# Shaping a minibinder against a NADAR domain protein

The target is a NADAR domain-containing protein, or possibly one domain of it.

Target sequence: MTPPSPDTIYFYAQTDPYAEFSNFAPYGVCFEDIWWPTVEHYFQAMKFHDAAYRTRIRRCQKPKDAKALGMTRKIPLRADWEEVKDDIMYAAVLCKFRTHGAPRQLLLGTGDAPLVENAPMDAYWGCGPDGLGLNKLGRILMRVRGELAEDAAALNR

Starting binder, 91 residues: MKVEVTKKEREIILLILVAIMRGVANKADENEDIQDIKEYMEENGLESLFFKLKKVDPDAEDTEVSLKRVELLAEAFEMYLKAVAKELKKQ

Predicted complex (target, then binder):
Amino acid sequence: MTPPSPDTIYFYAQTDPYAEFSNFAPYGVCFEDIWWPTVEHYFQAMKFHDAAYRTRIRRCQKPKDAKALGMTRKIPLRADWEEVKDDIMYAAVLCKFRTHGAPRQLLLGTGDAPLVENAPMDAYWGCGPDGLGLNKLGRILMRVRGELAEDAAALNR
Amino acid sequence: MKVEVTKKEREIILLILVAIMRGVANKADENEDIQDIKEYMEENGLESLFFKLKKVDPDAEDTEVSLKRVELLAEAFEMYLKAVAKELKKQ
């Protein structure tokens, strides 16, 4: 008899359970001694090579405004964006959960549950309106969860 | 103002929401018109309407919705169809 699979955990809005998993959550990340207020700030800024524009994004008070600046079509994206965006997201999410203990413990506490970003208008990072989206952010979170569990196991050895 | 919609009206409203969201979900970063539609939907509570209707028992006969939200959806759908027509003219 096969044991039941864990229930899927959906996350999305800051008013929902598991809001800590959102890139909008106020858990900053540090890269090359530069502090970014959220994963969203960092991710949107890394779309561009222009240092002044990156700084403008970093200085947004709200991640919503950082996202809006990152969606511009007035400044060209870095030429390799489609090739590197997953790796950039992975590095930022890993940094967030290695840096901040409370969200790390929450993520580890999800065990083996599937994690899905319930974003109806994003079929790449989230589930899309049909649940058929690629859920790349949820997949990154599950990968990071496994690495954090290995980190904890290595310390205890 | 709240109004009651029938099961068939609810299904049509949800179908229209999903059609727009599906188009937006795959193309927003590629097209300014599609990005504008995404922002319009986010700012006018159309994601909230989507989540509300997804929770309704499929066999429920009547559902209470905001008339304003239905009117805003009609505007989003018009924006979307115009974006589609603009894309077809490029052929």
């Amino acid at each position: 008899m096969t044991p039941p699979s864990p229930d899927t955990i959906y996350f999305y809005a800051q008013t929902d359970p598991y809001a800590e998993f959102s890139n909008f959550a106020p858990y900053g990340v540090c890269f090359e001694d530069i502090w970014w207020p959220t994963v969203e700030h960092y991710f949107q800024a890394m779309k561009f090579h222009d240092a002044a524009y990156r700084t403008r994004i970093r200085r947004c008070q709200k991640p919503k405004d950082a996202k809006a600046l990152g969606m511009t079509r007035k400044i060209p994206l870095r030429a390799d964006w489609e090739e590197v965006k997953d790796d950039i997201m992975y590095a930022a999410v890993l940094c967030k959960f290695r840096t901040h203990g409370a969200p790390r413990q929450l993520l580890l506490g999800t065990g083996d549950a599937p994690l899905v970003e319930n974003a109806p208008m994003d079929a790449y990072w989230g589930c899309g309106p049909d649940g058929l989206g690629l859920n790349k952010l949820g997949r990154i979170l599950m990968r990071v969860r496994g690495e954090l569990a290995e980190d904890a196991a290595a310390l205890n050895r | 103002m709240k109004v009651e919609v029938t099961k068939k009206e609810r299904e049509i409203i949800l179908l229209i929401l999903v059609a727009i969201m599906r188009g937006v979900a795959n193309k927003a970063d590629e097209n300014e018109d599609i990005q504008d539609i995404k922002e319009y939907m986010e700012e006018n509570g159309l994601e909230s309407l989507f989540f509300k209707l997804k929770k309704v028992d499929p066999d429920a006969e009547d559902t209470e919705v905001s008339l304003k939200r239905v009117e805003l959806l009609a505007e989003a759908f018009e924006m979307y169809l115009k974006a589609v027509a603009k894309e077809l003219k490029k052929q």

The site combines a target loop region, including Pro120, Met121 and Pro129, with Tyr12 and the stretch around Met71 and Arg73. Three binder helices face it. Every structure and outcome here is computed, not measured. Each step swaps binder residues in the baseline, the best design so far.

## Step 1

What do Asp29Glu, Glu39Phe and Glu42Gln do?

Prediction: The variant outperforms in silico and becomes the baseline. Loop residue 29, which only grazed target Met71, now hydrogen-bonds to target Arg73 through backbone. In helix 2, Gln42 stays against target Met121 and adds a hydrogen bond to target Tyr12, while Phe39 finds no steady partner. The new bonds plausibly share the credit.

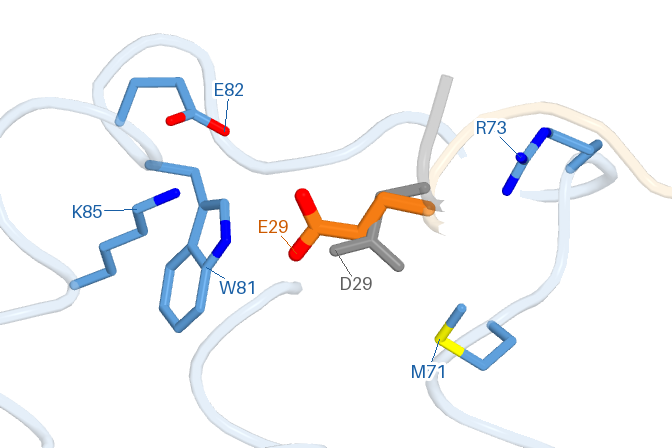
Asp29Glu near target Met71 and Arg73, with the old side chain gray, the new one orange and target residues blue. Throughout, dashed lines are the polar contacts of just the one model drawn; the text goes by what most predictions agree on, which may be fewer bonds.

## Step 2

How do Met21Phe, Ala25Gly and Glu43Asp fare?

Prediction: The effect is strongly negative, and no reliable pose emerges. In helix 1, Met21 lay against target Pro120, Met121 and Pro129, and Ala25 against target residues 121–123. A rigid ring may fit poorly, and glycine can loosen a helix. Glu43 had no steady contact.

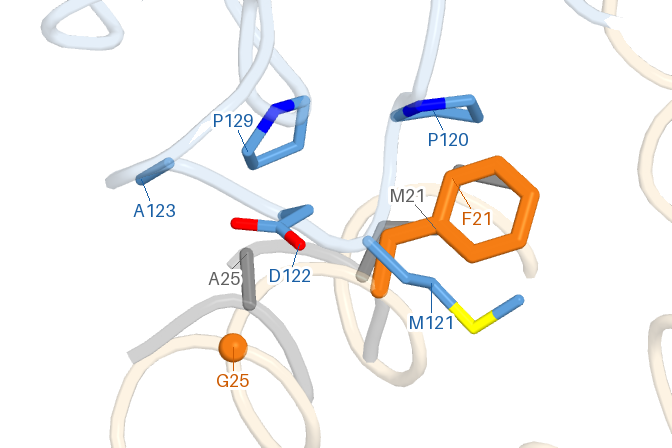
Met21Phe and Ala25Gly beside target Pro120, Met121 and Pro129.

## Step 3

What follows from Met21Val, Val24Leu and Glu47Arg?

Prediction: The modelled interface deteriorates sharply, leaving the binder's placement uncertain. All three original residues touched target Met121, and helix 3's Glu47 also hydrogen-bonded to target Tyr12. Reshaping this cluster while reversing a charge probably spoils the fit.

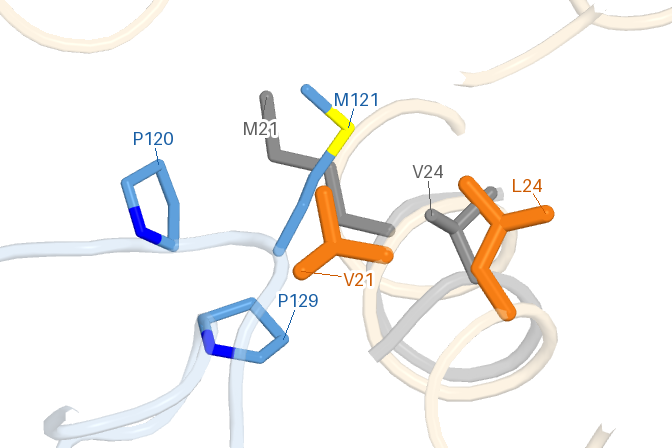
Met21Val and Val24Leu overlaid on the baseline pose, near target Pro120, Met121 and Pro129.

## Step 4

What about Glu29Leu, Gln35Asn and Phe51Val?

Prediction: The set is computed to be highly unfavorable, without a dependable pose. Glu29 bonded to target Arg73, Gln35 rested on target Met71, and helix 3's Phe51 covered target Tyr12, Asn118 and Pro120. Valine probably cannot span that surface, though any of the swaps could contribute.

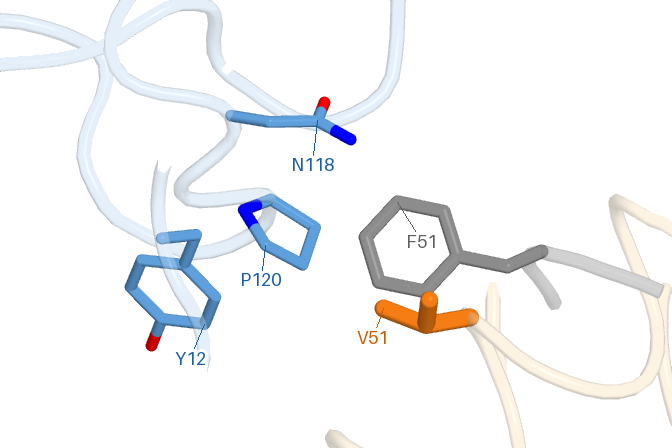
Phe51Val beside target Tyr12, Asn118 and Pro120.

## Step 5

How does the binder respond to Val18Ile, Gly23Asp and Lys38Met?

Prediction: The modelled interface improves, and all three swaps carry forward. Helix 2's Lys38 sat near target Lys67, a like charge. Methionine removes that likely repulsion and nestles against target Met71 as well as Met121. Residues 18 and 23 make little or no contact. Elsewhere, Gln35 hydrogen-bonds to target Met71's backbone, Phe39 reaches target Ala68, and Glu43 pairs with target Lys64.

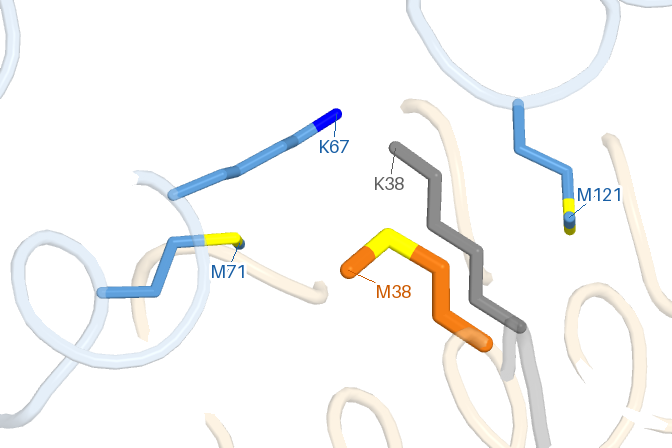
Lys38Met among target Lys67, Met71 and Met121.

## Step 6

What comes of Ala25Leu, Gln35Leu and Lys54Glu?

Prediction: The variant underperforms in silico by a wide margin. Leu25 adds target Pro129 to its contacts, but Leu35 cannot hydrogen-bond to target Met71, and Phe51 leaves target Tyr12. Residue 54 remains peripheral. Although Phe39 gains contacts, extra bulk at 25 may shift the binder's seating.

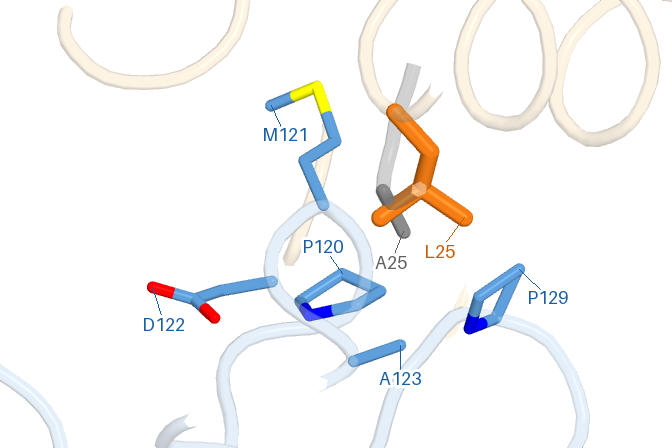
Ala25Leu beside target Met121, Asp122, Ala123 and Pro129.

## Step 7

What is the effect of Gln35Ala, Glu43Asp and Asp62Pro?

Prediction: The effect is positive, and this becomes the baseline. Ala35 gives up the hydrogen bond to target Met71, so that bond appears dispensable. Asp43 keeps the salt bridge to target Lys64, and loop residue 62 has no steady contact. Meanwhile, Glu29 settles against target Met71, and Glu32 hydrogen-bonds to target Thr72 and Arg73's backbone. The smaller residue 35 may let these neighbors approach.

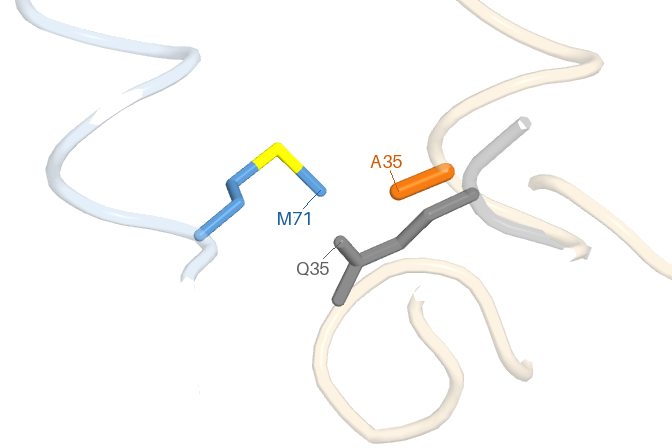
Gln35Ala beside target Met71.

## Step 8

How do Ala25Val, Phe39Trp and Phe51Leu compare?

Prediction: Together they are computed to be unfavorable. Val25 trades target Asp122 for Pro129, and Trp39 reaches nothing new. Leu51 keeps target Pro120 but loses Tyr12 and Asn118. Glu29 also loses its salt bridges to target Lys47 and Arg73, suggesting that the disturbance spreads.

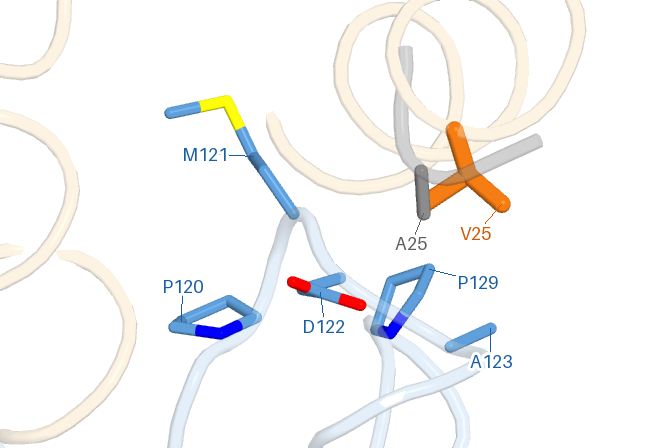
Ala25Val near target Met121, Asp122, Ala123 and Pro129.

## Step 9

What happens with Val24Asp, Gln42Asn and Glu47Gln?

Prediction: The effect is severely negative, with no trustworthy pose. Asp24 puts charge where valine met the nonpolar target Met121. Gln42 and Glu47 both hydrogen-bonded to target Tyr12, and shortening one while neutralizing the other may weaken that anchor.

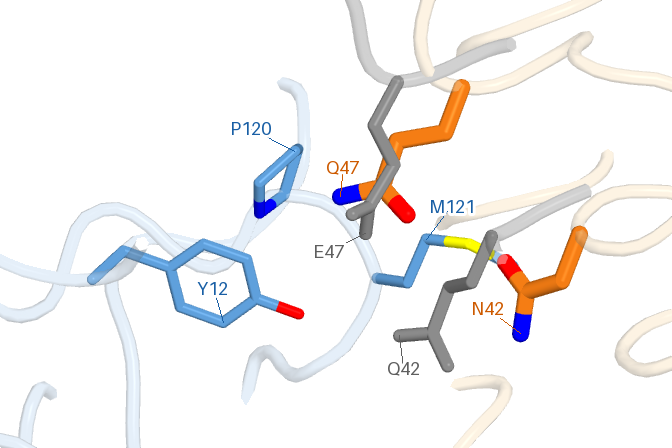
Glu47Gln and Gln42Asn near target Tyr12, Pro120 and Met121.

## Step 10

Where do Ala25Met, Glu29Ala and Phe51Asp lead?

Prediction: The variant falls far below the baseline in silico and has no settled position. Methionine may crowd the target loop at 121–123, Ala29 cannot pair with target Lys47 or Arg73, and Asp51 replaces the ring against target Pro120 with a charge.

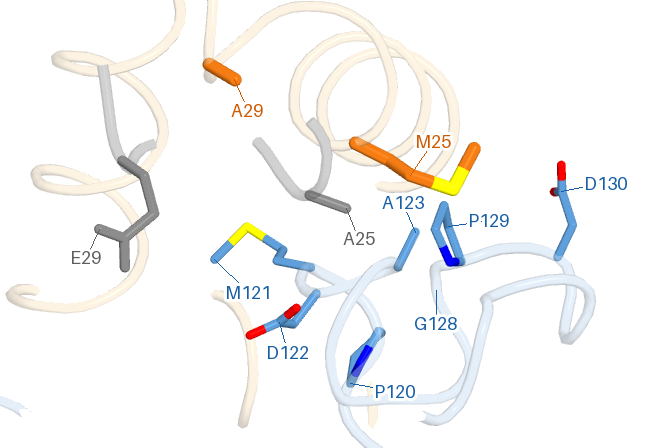
Ala25Met and Glu29Ala, with target Met121, Asp122, Ala123 and Pro129 drawn.

## Step 11

What do Met21Phe, Met38Tyr and Gln42Glu bring?

Prediction: The modelled interface deteriorates. Phe21 keeps methionine's partners, but Tyr38 exchanges target Met71 for Lys67, and Glu42 loses the hydrogen bond to target Tyr12. Glu32 also releases target Thr72. These losses are consistent with step 1, where Gln42 gained that Tyr12 bond.

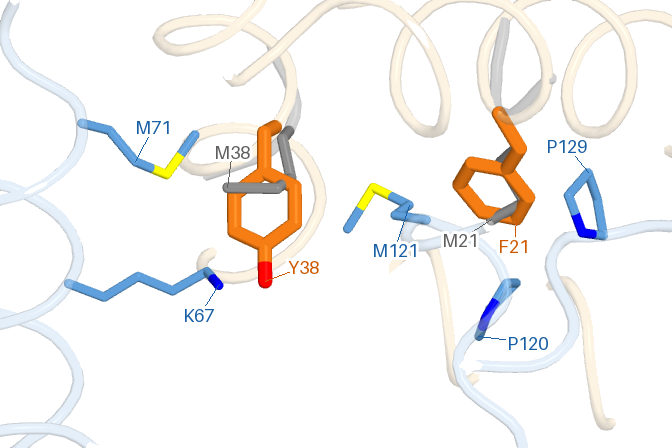
Met21Phe and Met38Tyr near target Lys67, Met71, Met121 and Pro129.

## Step 12

How do Arg22Lys, Phe39Ala and Asp43Glu perform?

Prediction: They underperform in silico. Helix 1's Lys22 preserves the salt bridge to target Asp130. However, Ala39 abandons phenylalanine's packing against target Lys64, Lys67, Ala68 and Met71, and Glu43 no longer pairs with target Lys64. Helix 2 probably loses much of its grip.

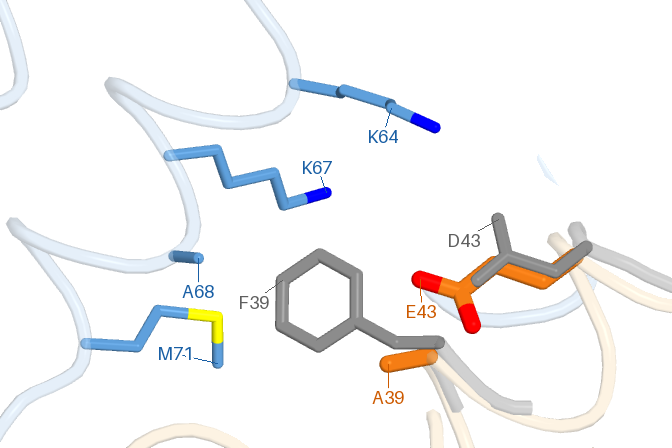
Phe39Ala and Asp43Glu facing target Lys64, Lys67, Ala68 and Met71.

## Step 13

What results from Ile18Leu, Arg22Met and Ala28Arg?

Prediction: The net effect is negative. Leu18 gains packing on target Pro129, but Met22 forfeits the salt bridge to target Asp130. In the loop, Arg28 pairs with target Asp122 and hydrogen-bonds to target Met121's backbone, yet approaches the positive target Lys67. Repulsion and lost packing at binder positions 21, 29 and 39 may outweigh the additions.

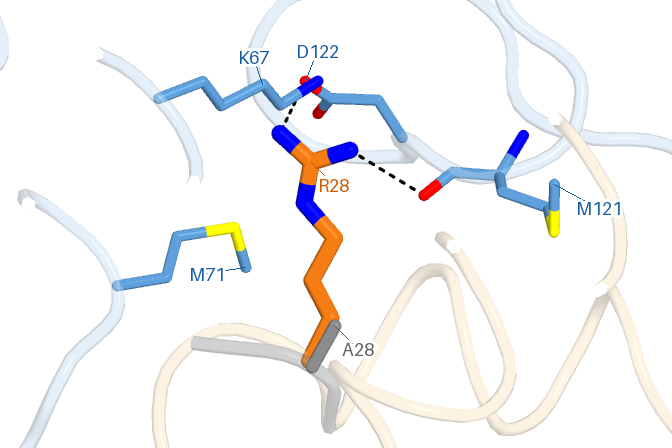
Ala28Arg among target Lys67, Met71, Met121 and Asp122.

## Step 14

What about Phe39Met, Phe50Asp and Phe51Tyr?

Prediction: The combination is computed to be very unfavorable and yields no credible pose. Phe39 covered the target helix around Ala68, while Phe50 and Phe51 met target Pro120. Aromatic rings pack well against proline, so charged Asp50 is a likely culprit, though it is not tested alone.

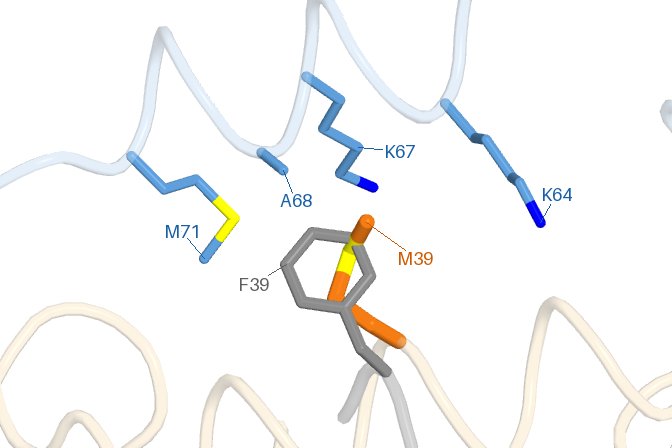
Phe39Met beside target Lys64, Lys67, Ala68 and Met71.

## Step 15

How do Val24Leu, Ala25Leu and Phe39Ala turn out?

Prediction: The modelled interface deteriorates drastically, and the pose is unresolved. The leucines add bulk where smaller residues met target Met121, while Ala39 removes the ring from the target helix. Crowding at one patch may compound a gap at the other.

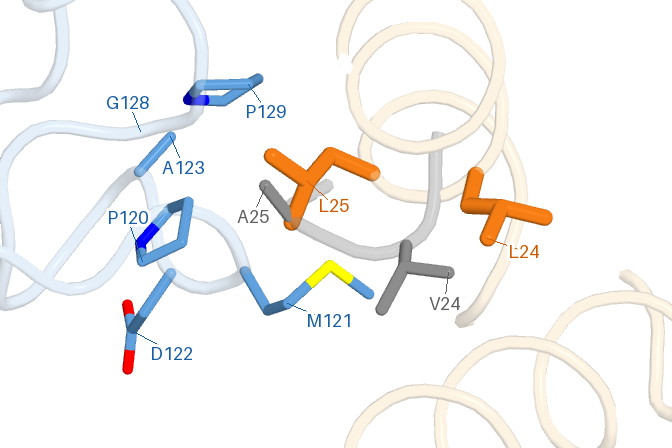
Ala25Leu and Val24Leu near target Met121, Asp122 and Ala123.

## Step 16

What do Met21Tyr, Glu29Trp and Phe50Glu do?

Prediction: The variant underperforms heavily in silico, with no convincing placement. Trp29 cannot form salt bridges to target Lys47 and Arg73. Tyr21 and Glu50 bring polar groups to positions that met target Pro120 and Pro129, probably a poor match.

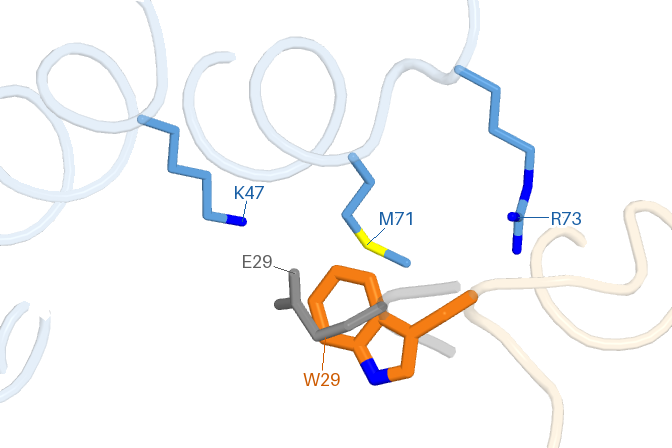
Glu29Trp near target Lys47, Met71 and Arg73.

## Step 17

What follows from Met21Phe, Phe51His and Glu75Ile?

Prediction: The effect is negative. His51 hydrogen-bonds to target Asn118's backbone but loses target Tyr12. Phe21 retains its partners, yet Ala25 leaves target Asp122 and Ala123, perhaps displaced by the ring. Glu29 also loses target Lys47. Residue 75, in helix 4, has no steady contact.

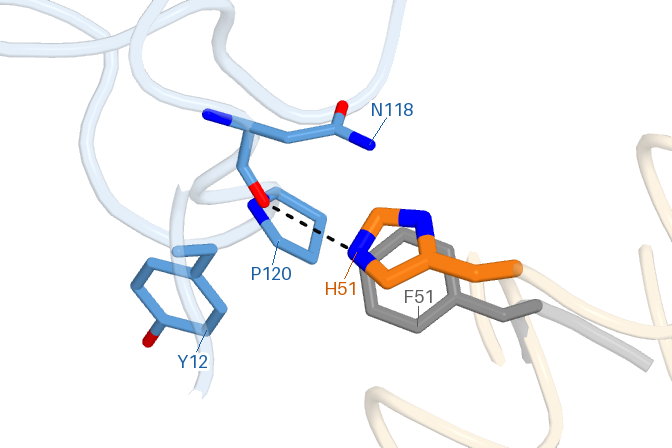
Phe51His beside target Tyr12, Asn118 and Pro120.

## What this target wants

The best design comes from step 7 and keeps the swaps from steps 1, 5 and 7. It is predicted to far outperform the start, with a confidently modelled interface.

Final binder: MKVEVTKKEREIILLILIAIMRDVANKAEENEDIADIMFYMQDNGLESLFFKLKKVDPDAEPTEVSLKRVELLAEAFEMYLKAVAKELKKQ

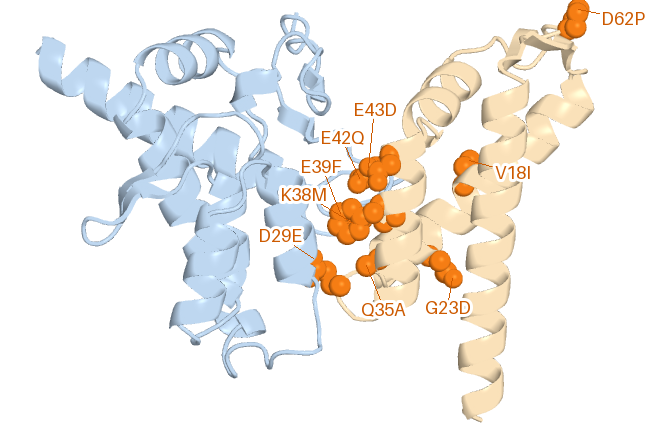
The final complex, with the target pale blue, the binder pale orange and side chains that differ from the start as orange spheres.

Because swaps come in groups, individual preferences remain inferences. The predictions favor a nonpolar surface against target Pro120, Met121 and Pro129, built from binder Met21, Val24, Ala25, Met38, Met41, Phe50 and Phe51. Binder Phe39 covers the neighboring target helix, and a small residue suits position 35.

They also favor polar partners around that core: binder Gln42 and Glu47 for target Tyr12, Arg22 for target Asp130, and acids at 29, 32 and 43 for the target's lysines and Arg73.

The predictions discourage replacing Ala25 with anything larger or smaller, putting rings at 21, removing the phenylalanines, introducing charge at 24, 50 or 51, and placing positive side chains near target Lys67.